# A nanobody against an archaeal RidA family protein

The target is a RidA family protein, or possibly one domain of it, from an unclassified member of Candidatus Bathyarchaeota. The binder is a 120-residue nanobody, numbered sequentially rather than by an antibody scheme.

Target sequence: MSRKVIAPGDLISGAVVVGNLVFTAGMTGGSGDTETQIRNTFKRLKEVLEKAGTSLENVVKATVYLKDLSDREKYLNKIWKEMFPKNPPARTCIEVGLAGDTRVEIEMVAVIPEK

Starting nanobody: QVQLQESGGGLVQPGGSLRLSCAASGSDSEFSTQGWYRQDPGKGRELVALIFRSGFTIYAGSVKGRFTISRDNAKNTVYLEMSSLKPEDTAVYYCNADDFVGPELIKEFWGQGTQVTVSS

Computed backbone of the complex, before any changes:
């Protein structure tokens, strides 16, 4: 089973491709307000998924880590519907401690479709 | 060397319009994502609008319906059309571009910023 790395770093790869599956790192959205952080997180995820040969529409599982779970209905769900208008992935969304001013971290698993 | 140069900022009254431009130079313009952020003093940078290579766009909720991002690939230029401007739109606006450098890294490029002031 072949293994391909997207956006490699010293400690963490941006994503790893195994067969037709893409596993992203947990992505954060930098500084800014909660909406900006969530949208930047999707920016980074979309970039990495596209480099891996797939797209948001092929995401099958997402895990969302929120510093404050109230952000789910205030911000996340509206943005989620914009990004996954059809066939949204299975989602886990939990409240956890995140470093510094980080409000959100998201990781995704996607399928690379056959052509 | 990639360089991003913003222009079009200035002073405008509430309800007015401005067009910001961001010209890219110094290398190929095959960016994965281009966009605009803004920043008030003492605050973090706020996302305003993004455009992906595919043409997909993302807007902050506060500007949706009033601002439009577009791209002219022939001129390596991204535009932000701002209408119905409000005092809360006052900020330094920064152009941003992201690209994959070879197979390995996402590299972020930033302009120097252009001031937009909405005041009577």
């Amino acid at each position: 089973m072949s293994r391909k790395v997207i956006a490699p770093g010293d400690l963490i790869s941006g994503a790893v491709v195994v067969g037709n599956l893409v596993f992203t790192a947990g992505m954060t959205g930098g500084s800014g307000d909660t909406e900006t952080q969530i949208r930047n997180t999707f920016k980074r995820l979309k970039e990495v998924l596209e480099k891996a040969g797939t797209s948001l529409e092929n995401v099958v599982k997402a895990t969302v880590y929120l510093k404050d779970l109230s952000d789910r209905e205030k911000y996340l769900n509206k943005i989620w519907k914009e990004m996954f208008p059809k066939n949204p992935p299975a989602r886990t969304c939990i409240e956890v401690g995140l470093a510094g001013d980080t409000r959100v971290e998201i990781e995704m698993v996607a399928v690379i479709p056959e052509k | 060397q990639v360089q991003l140069q913003e222009s079009g900022g200035g002073l405008v009254q509430p309800g007015g319009s401005l067009r910001l431009s961001c010209a890219a130079s110094g290398s190929d313009s095959e960016f994965s994502t281009q966009g605009w952020y803004r920043q008030d003093p003492g605050k973090g940078r706020e996302l305003v609008a993004l455009i992906f290579r595919s043409g997909f766009t993302i807007y902050a909720g506060s500007v949706k319906g009033r601002f439009t991002i577009s791209r002219d690939n022939a001129k390596n230029t991204v535009y932000l059309e701002m209408s119905s401007l409000k005092p809360e739109d006052t900020a330094v606006y920064y152009c941003n571009a992201d690209d994959f450098v070879g197979p390995e890294l996402i590299k972020e490029f930033w302009g120097q910023g252009t001031q937009v002031t909405v005041s009577s």

The site centres on a highly charged helical stretch of the target, from E35 to K51, that includes R39, K43, R44, K46 and E47. E82 and M83 adjoin it on one side, and the mostly looped segment from A7 to G14 on the other. The nanobody meets this surface with all three CDRs and part of its framework.

All structures and changes in binding described here are computed, and none has been checked by experiment. Each variant is compared with the baseline, the best design up to that point. Swaps are always in the nanobody.

## 1. T33V

With T33V in CDR1, the variant outperforms the starting design in silico. Threonine rests against the target's K43 and E47 and hydrogen-bonds to E47. Valine, similar in shape, keeps both packing contacts without the bond, so the hydroxyl appears dispensable. CDR3 may also contribute: its F100 reaches the target's A7, and its D99 pairs with K51, though close to the like-charged E47. This variant becomes the baseline.

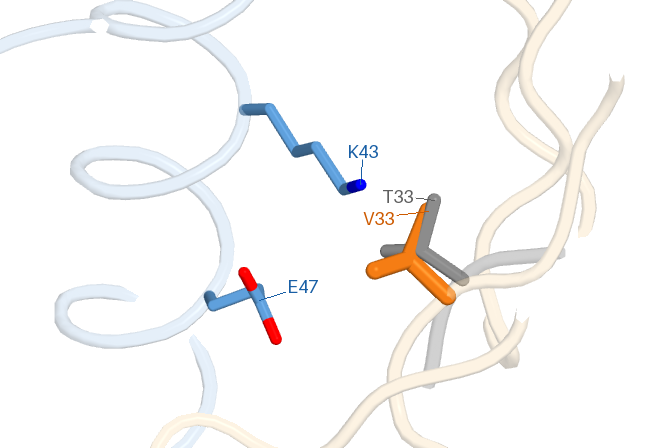
T33V beside the target's K43 and E47, with the old side chain gray, the new one orange and target residues blue. Throughout, dashed lines are the polar contacts of just the one model drawn; the description keeps to bonds found in a majority of the models.

## 2. L50G and F52W

The CDR2 swaps L50G and F52W underperform the baseline by a wide margin in silico. In the baseline, both positions lie against the target's K43, and F52 also covers K46. The variant has no reliably predicted binding arrangement. Removing one side chain while enlarging its neighbour may spoil the fit around these lysines, but the two effects cannot be separated.

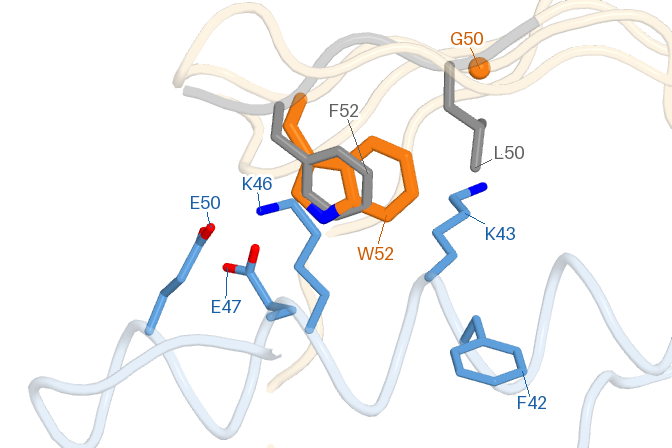
L50G and F52W with the target's F42, K43, K46, E47 and E50.

## 3. E104D and L105Y

Together, E104D and L105Y in CDR3 outperform the baseline in silico. The shorter acid at 104 hydrogen-bonds to the backbone of the target's D10 instead of I12, and the binder's P103 gains contact with G9. Position 105 makes no lasting contact as either residue. A better seating against the target's loop is plausible, although neither swap can take the credit alone. Both join V33 in the new baseline.

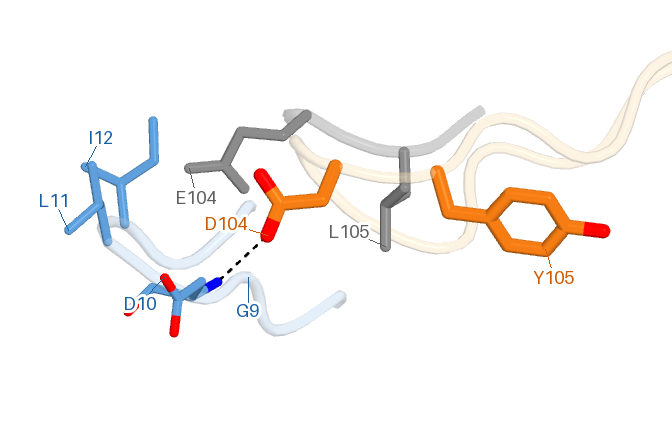
E104D and L105Y near the target's G9, D10, L11 and I12.

## 4. P103V

P103V, in CDR3, underperforms in silico. Proline nestles against the target's G9, I12, S13 and G14. Valine keeps the last three and adds a backbone hydrogen bond to A7, which is not enough to compensate. Proline's ring restricts the backbone and may hold CDR3 in a suitable shape.

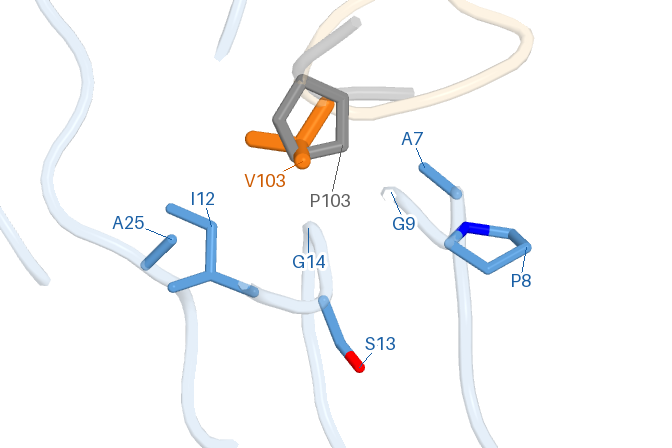
P103V among target residues including A7, G9, I12, S13 and G14.

## 5. L50Q

The CDR2 swap L50Q underperforms severely in silico. Leucine's contact with the target's K43 gives way to a complex that cannot be modelled with confidence. Lysine has a long hydrocarbon stem beneath its charge, and a polar amide is probably a poor substitute for leucine against it.

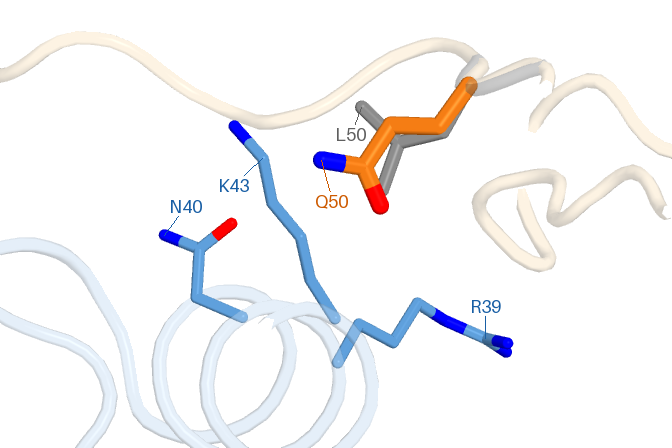
L50Q laid onto the baseline pose, near the target's R39, N40 and K43.

## 6. F100H

Swapping in histidine at CDR3 position 100, F100H, gives a variant that greatly underperforms in silico. Phenylalanine contacts the target's A7, M27, R44, E47 and V48, and its backbone hydrogen-bonds to E47. Histidine only grazes K51, and the salt bridge from the binder's D98 to the target's R44 also disappears. The smaller, more polar ring seems unable to anchor the loop on this partly hydrophobic patch.

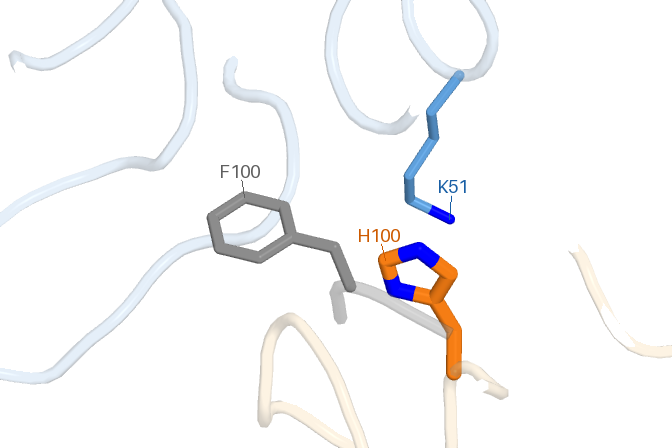
F100H near the target's K51, with the old binder laid onto the new pose.

## 7. L50A

L50A in CDR2 underperforms heavily in silico. Alanine no longer holds contact with the target's K43. The binder's I58 now touches that lysine, but its Y37 stops packing against the target's N40. Since alanine is also nonpolar, position 50 appears to need leucine's reach as well as its hydrophobicity.

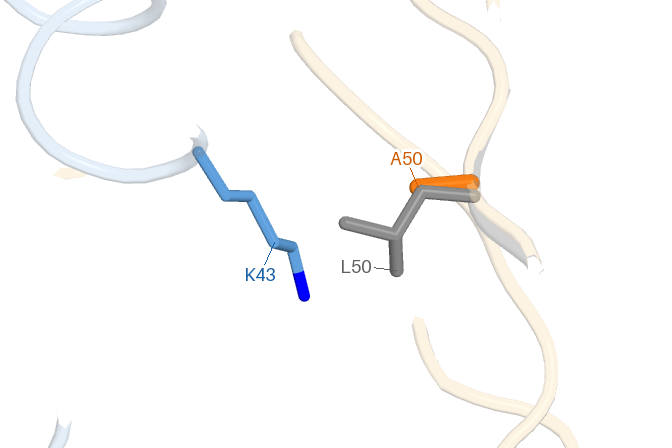
L50A beside the target's K43.

## 8. D99N and P103V

In silico, the CDR3 pair D99N and P103V underperforms the baseline. Asparagine removes a like-charge encounter with the target's E47 but gives up the salt bridge to K51. V103 behaves as before, while the binder's F100 loses contact with the target's A7 and R44 and its bond to E47. P103V is unfavorable alone, so the most that can be said of D99N is that it offers no rescue.

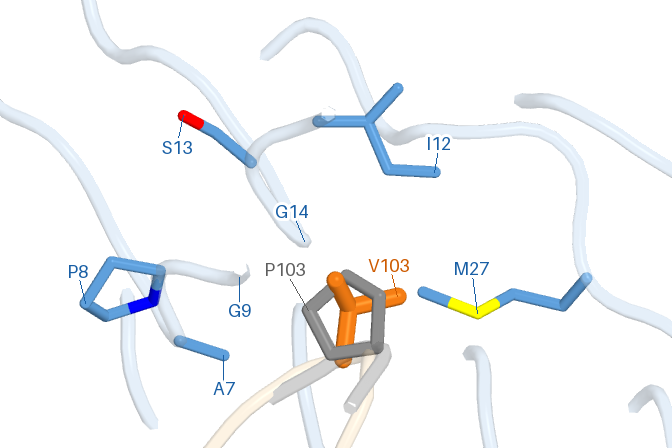
P103V in the double variant, with target residues including A7, I12, S13, G14 and M27.

## 9. P103L

With P103L in CDR3, the design underperforms in silico. Leucine maintains none of proline's contacts with the target's loop. The binder's D98 and D99 also lose their salt bridges to the target's R44 and K51. This spread of losses fits the idea that proline organizes CDR3, a job that a larger hydrophobic residue does not take over.

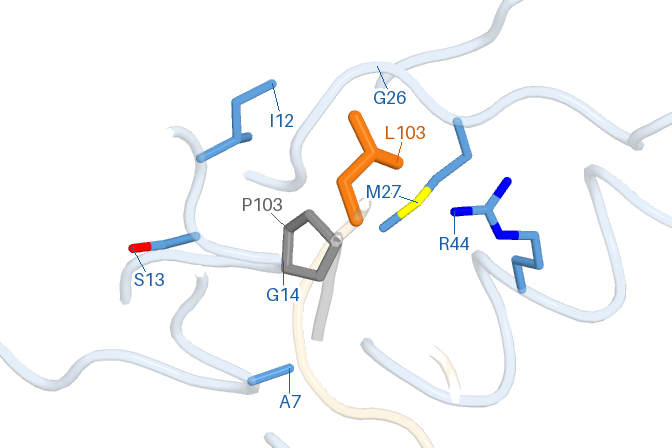
P103L with target residues including I12, S13, G14, M27 and R44.

## 10. G102D

The CDR3 swap G102D performs on a par with the baseline in silico. Glycine merely brushes the target's A7 and P8, whereas aspartate packs against both and G9. Meanwhile the binder's P103 loses G9. There seems to be room for a side chain here, but no net advantage, and the baseline keeps glycine.

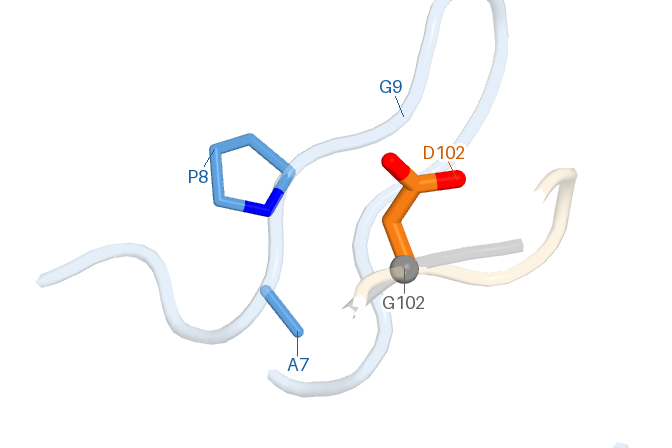
G102D beside the target's A7, P8 and G9.

## 11. L50D and F56N

Combining L50D and F56N in CDR2 yields a variant that underperforms drastically in silico. The baseline sets L50 against the target's K43, and F56 against K46 and M83; the variant finds no dependable placement. An acid near a lysine might look attractive, but both swaps remove nonpolar surface. Other swaps at 50 are very costly alone, so the role of F56N remains open.

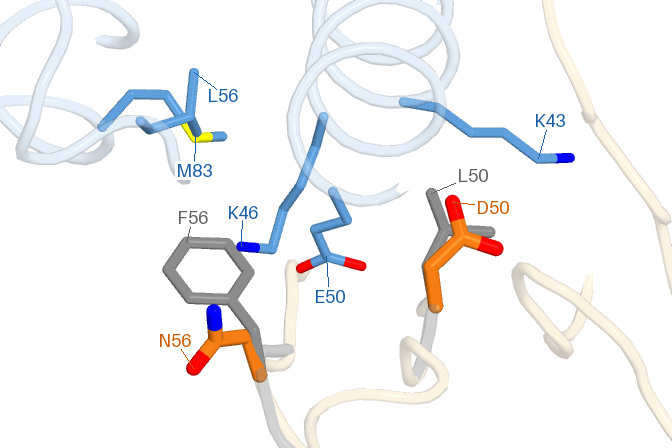
L50D and F56N laid onto the baseline pose, with target residues including K43, K46 and M83.

## 12. S32D and P103V

S32D in CDR1, paired with P103V in CDR3, underperforms in silico. Serine hydrogen-bonds to the target's E47. Aspartate gains a salt bridge to K51 but presses a negative charge against E47, and the binder's F100 loses its bond to that glutamate. V103 retains the target's I12, S13 and G14. The proline swap could account for the result, leaving the effect of S32D uncertain.

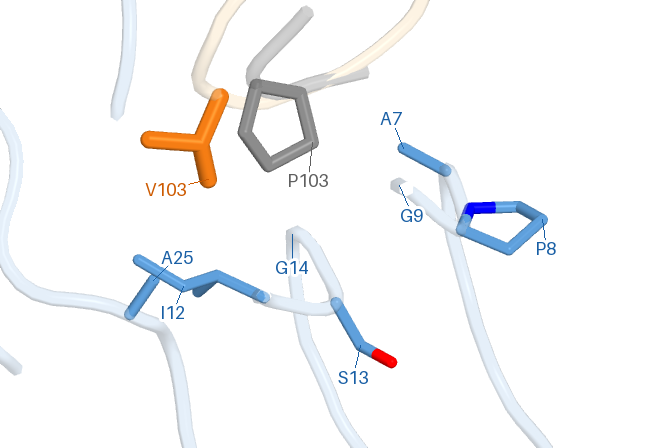
P103V in the double variant, with target residues including G9, I12, S13 and G14.

## 13. F100D

F100D in CDR3 underperforms in silico. Aspartate exchanges all of phenylalanine's packing for a salt bridge to the target's K51, while the binder's D98 and D99 lose their bridges to R44 and K51. The new ion pair may explain why the setback is milder than with histidine, but both swaps point to the value of a hydrophobic ring.

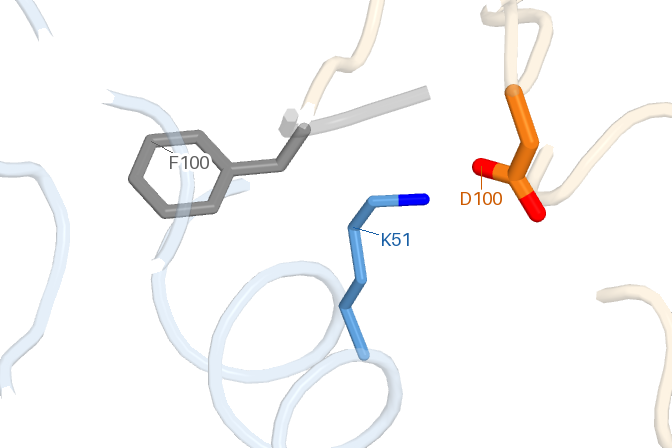
F100D near the target's K51, with the old binder laid onto the new pose.

## 14. D98I

The variant carrying D98I in CDR3 underperforms sharply in silico. Aspartate forms salt bridges with the target's K43 and R44, despite lying near E47. Isoleucine can form neither, and no trustworthy model of the complex emerges. Pairing with these two positive charges probably outweighs any repulsion from the glutamate.

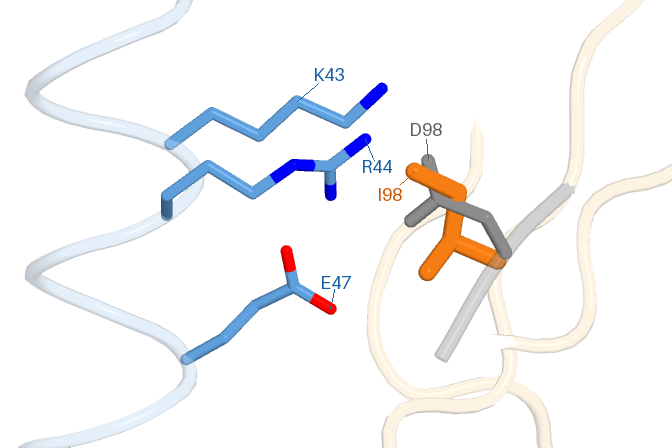
D98I laid onto the baseline pose, with the target's K43, R44 and E47.

## 15. G102S and K107L

G102S and K107L, both in CDR3, leave performance about level in silico. Serine only skims the target's A7, P8 and G9, and position 107 has no persistent contact before or after. The binder's F100 picks up the target's G14 as its P103 loses G9. Both positions seem peripheral, and neither swap is kept.

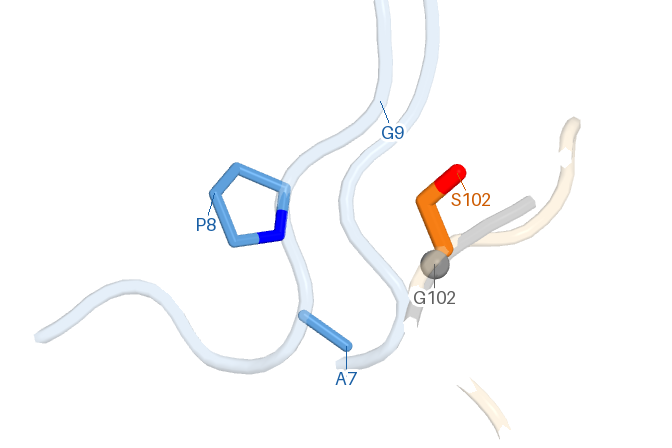
G102S beside the target's A7, P8 and G9.

## 16. D104H

D104H in CDR3 underperforms the baseline in silico. The hydrogen bond to the backbone of the target's D10 is replaced by a glancing contact with I12. Both glutamate and aspartate bond to this loop's backbone, which suggests that a carboxylate suits it better than histidine's ring.

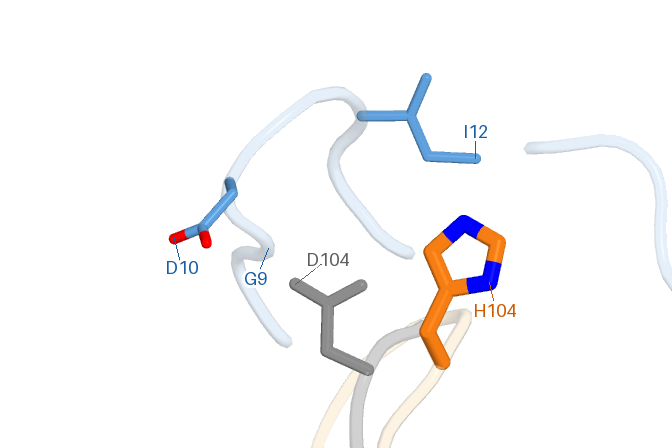
D104H near the target's G9, D10 and I12.

## 17. N96I and G102R

A variant with N96I and G102R in CDR3 underperforms by a long way in silico. In the baseline, N96 hydrogen-bonds to the target's K43, while G102 sits lightly by A7 and P8. The variant's position on the target is unresolved. Losing a partner for K43 is a plausible cause, but tolerance of aspartate and serine at 102 does not clear the much larger, positive arginine.

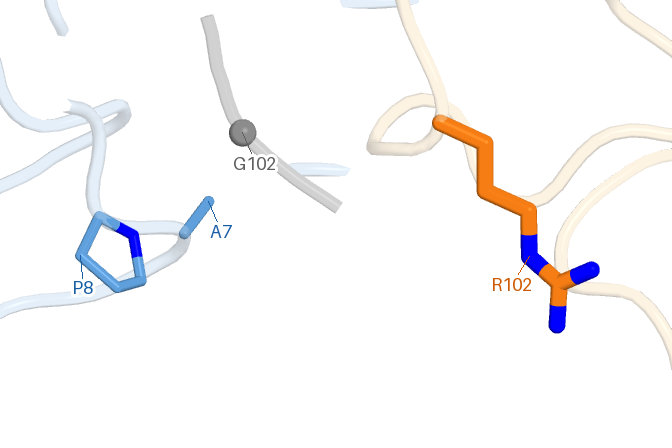
G102R laid onto the baseline pose, beside the target's A7 and P8.

## 18. F52V and Y59F

In silico, the CDR2 swaps F52V and Y59F strongly underperform, and the variant has no convincing bound model. F52 normally spans the target's K43 and K46, which valine may be too short to do. Y59 bonds to the target's R39 through its backbone, which phenylalanine preserves chemically. F52V is therefore the likelier cause, though it is not tested alone.

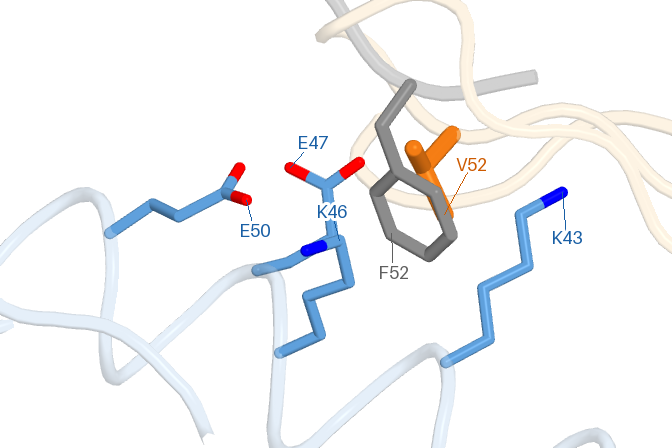
F52V with the target's K43, K46, E47 and E50.

## 19. Y59W and V101L

With Y59W in CDR2 and V101L in CDR3, the design roughly matches the baseline in silico. Tryptophan retains the backbone bond to the target's R39, as expected of a contact that does not use the side chain. Leucine, like valine, only grazes the target's A7 and P8, adding a light touch on K51. Neither swap is carried forward.

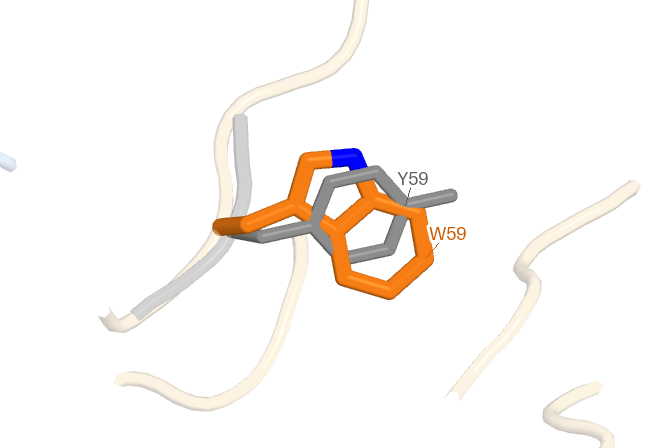
Y59W, with no target residue close enough to be drawn.

## What the target asks of a binder

The best design is variant 3, which carries T33V, E104D and L105Y. It outperforms the starting nanobody in silico and has a confidently predicted interface.

Final nanobody: QVQLQESGGGLVQPGGSLRLSCAASGSDSEFSVQGWYRQDPGKGRELVALIFRSGFTIYAGSVKGRFTISRDNAKNTVYLEMSSLKPEDTAVYYCNADDFVGPDYIKEFWGQGTQVTVSS

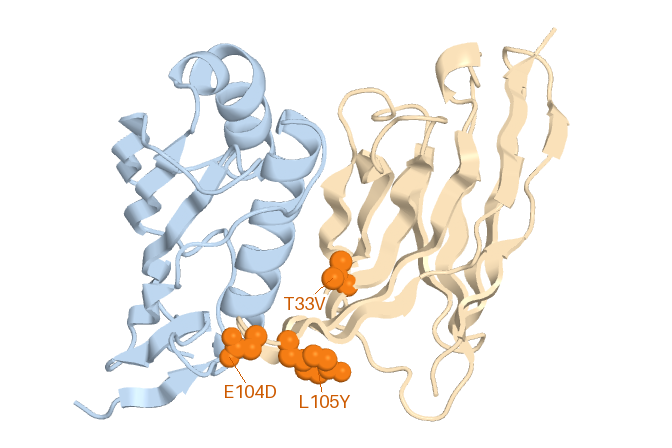
The final complex, with the target pale blue, the binder pale orange and side chains that differ from the start as orange spheres.

The predictions favor a binder that meets both parts of the target's K43, its hydrocarbon stem and its charged tip. Leucine at binder position 50 supplies nonpolar packing, joined by V33 and F52, while D98 pairs with the target's K43 and R44. The evidence for L50, D98 and V33 comes from single swaps; that for F52, F56 and the hydrogen-bonding N96 comes only from combined ones.

In CDR3, the predictions also favor phenylalanine at 100 against the target's A7, M27 and V48, proline at 103 along G9 and I12 to G14, and an acid at 104 to bond with the loop's backbone. Binder positions 59, 101, 102 and 107 tolerate some swaps without predicted gain.

The changes to avoid are shrinking L50 or making it polar, putting polar residues in place of F100, removing the charge of D98, and replacing P103 with valine or leucine. In these models, a new hydrogen bond or salt bridge does not repay the loss of such a residue.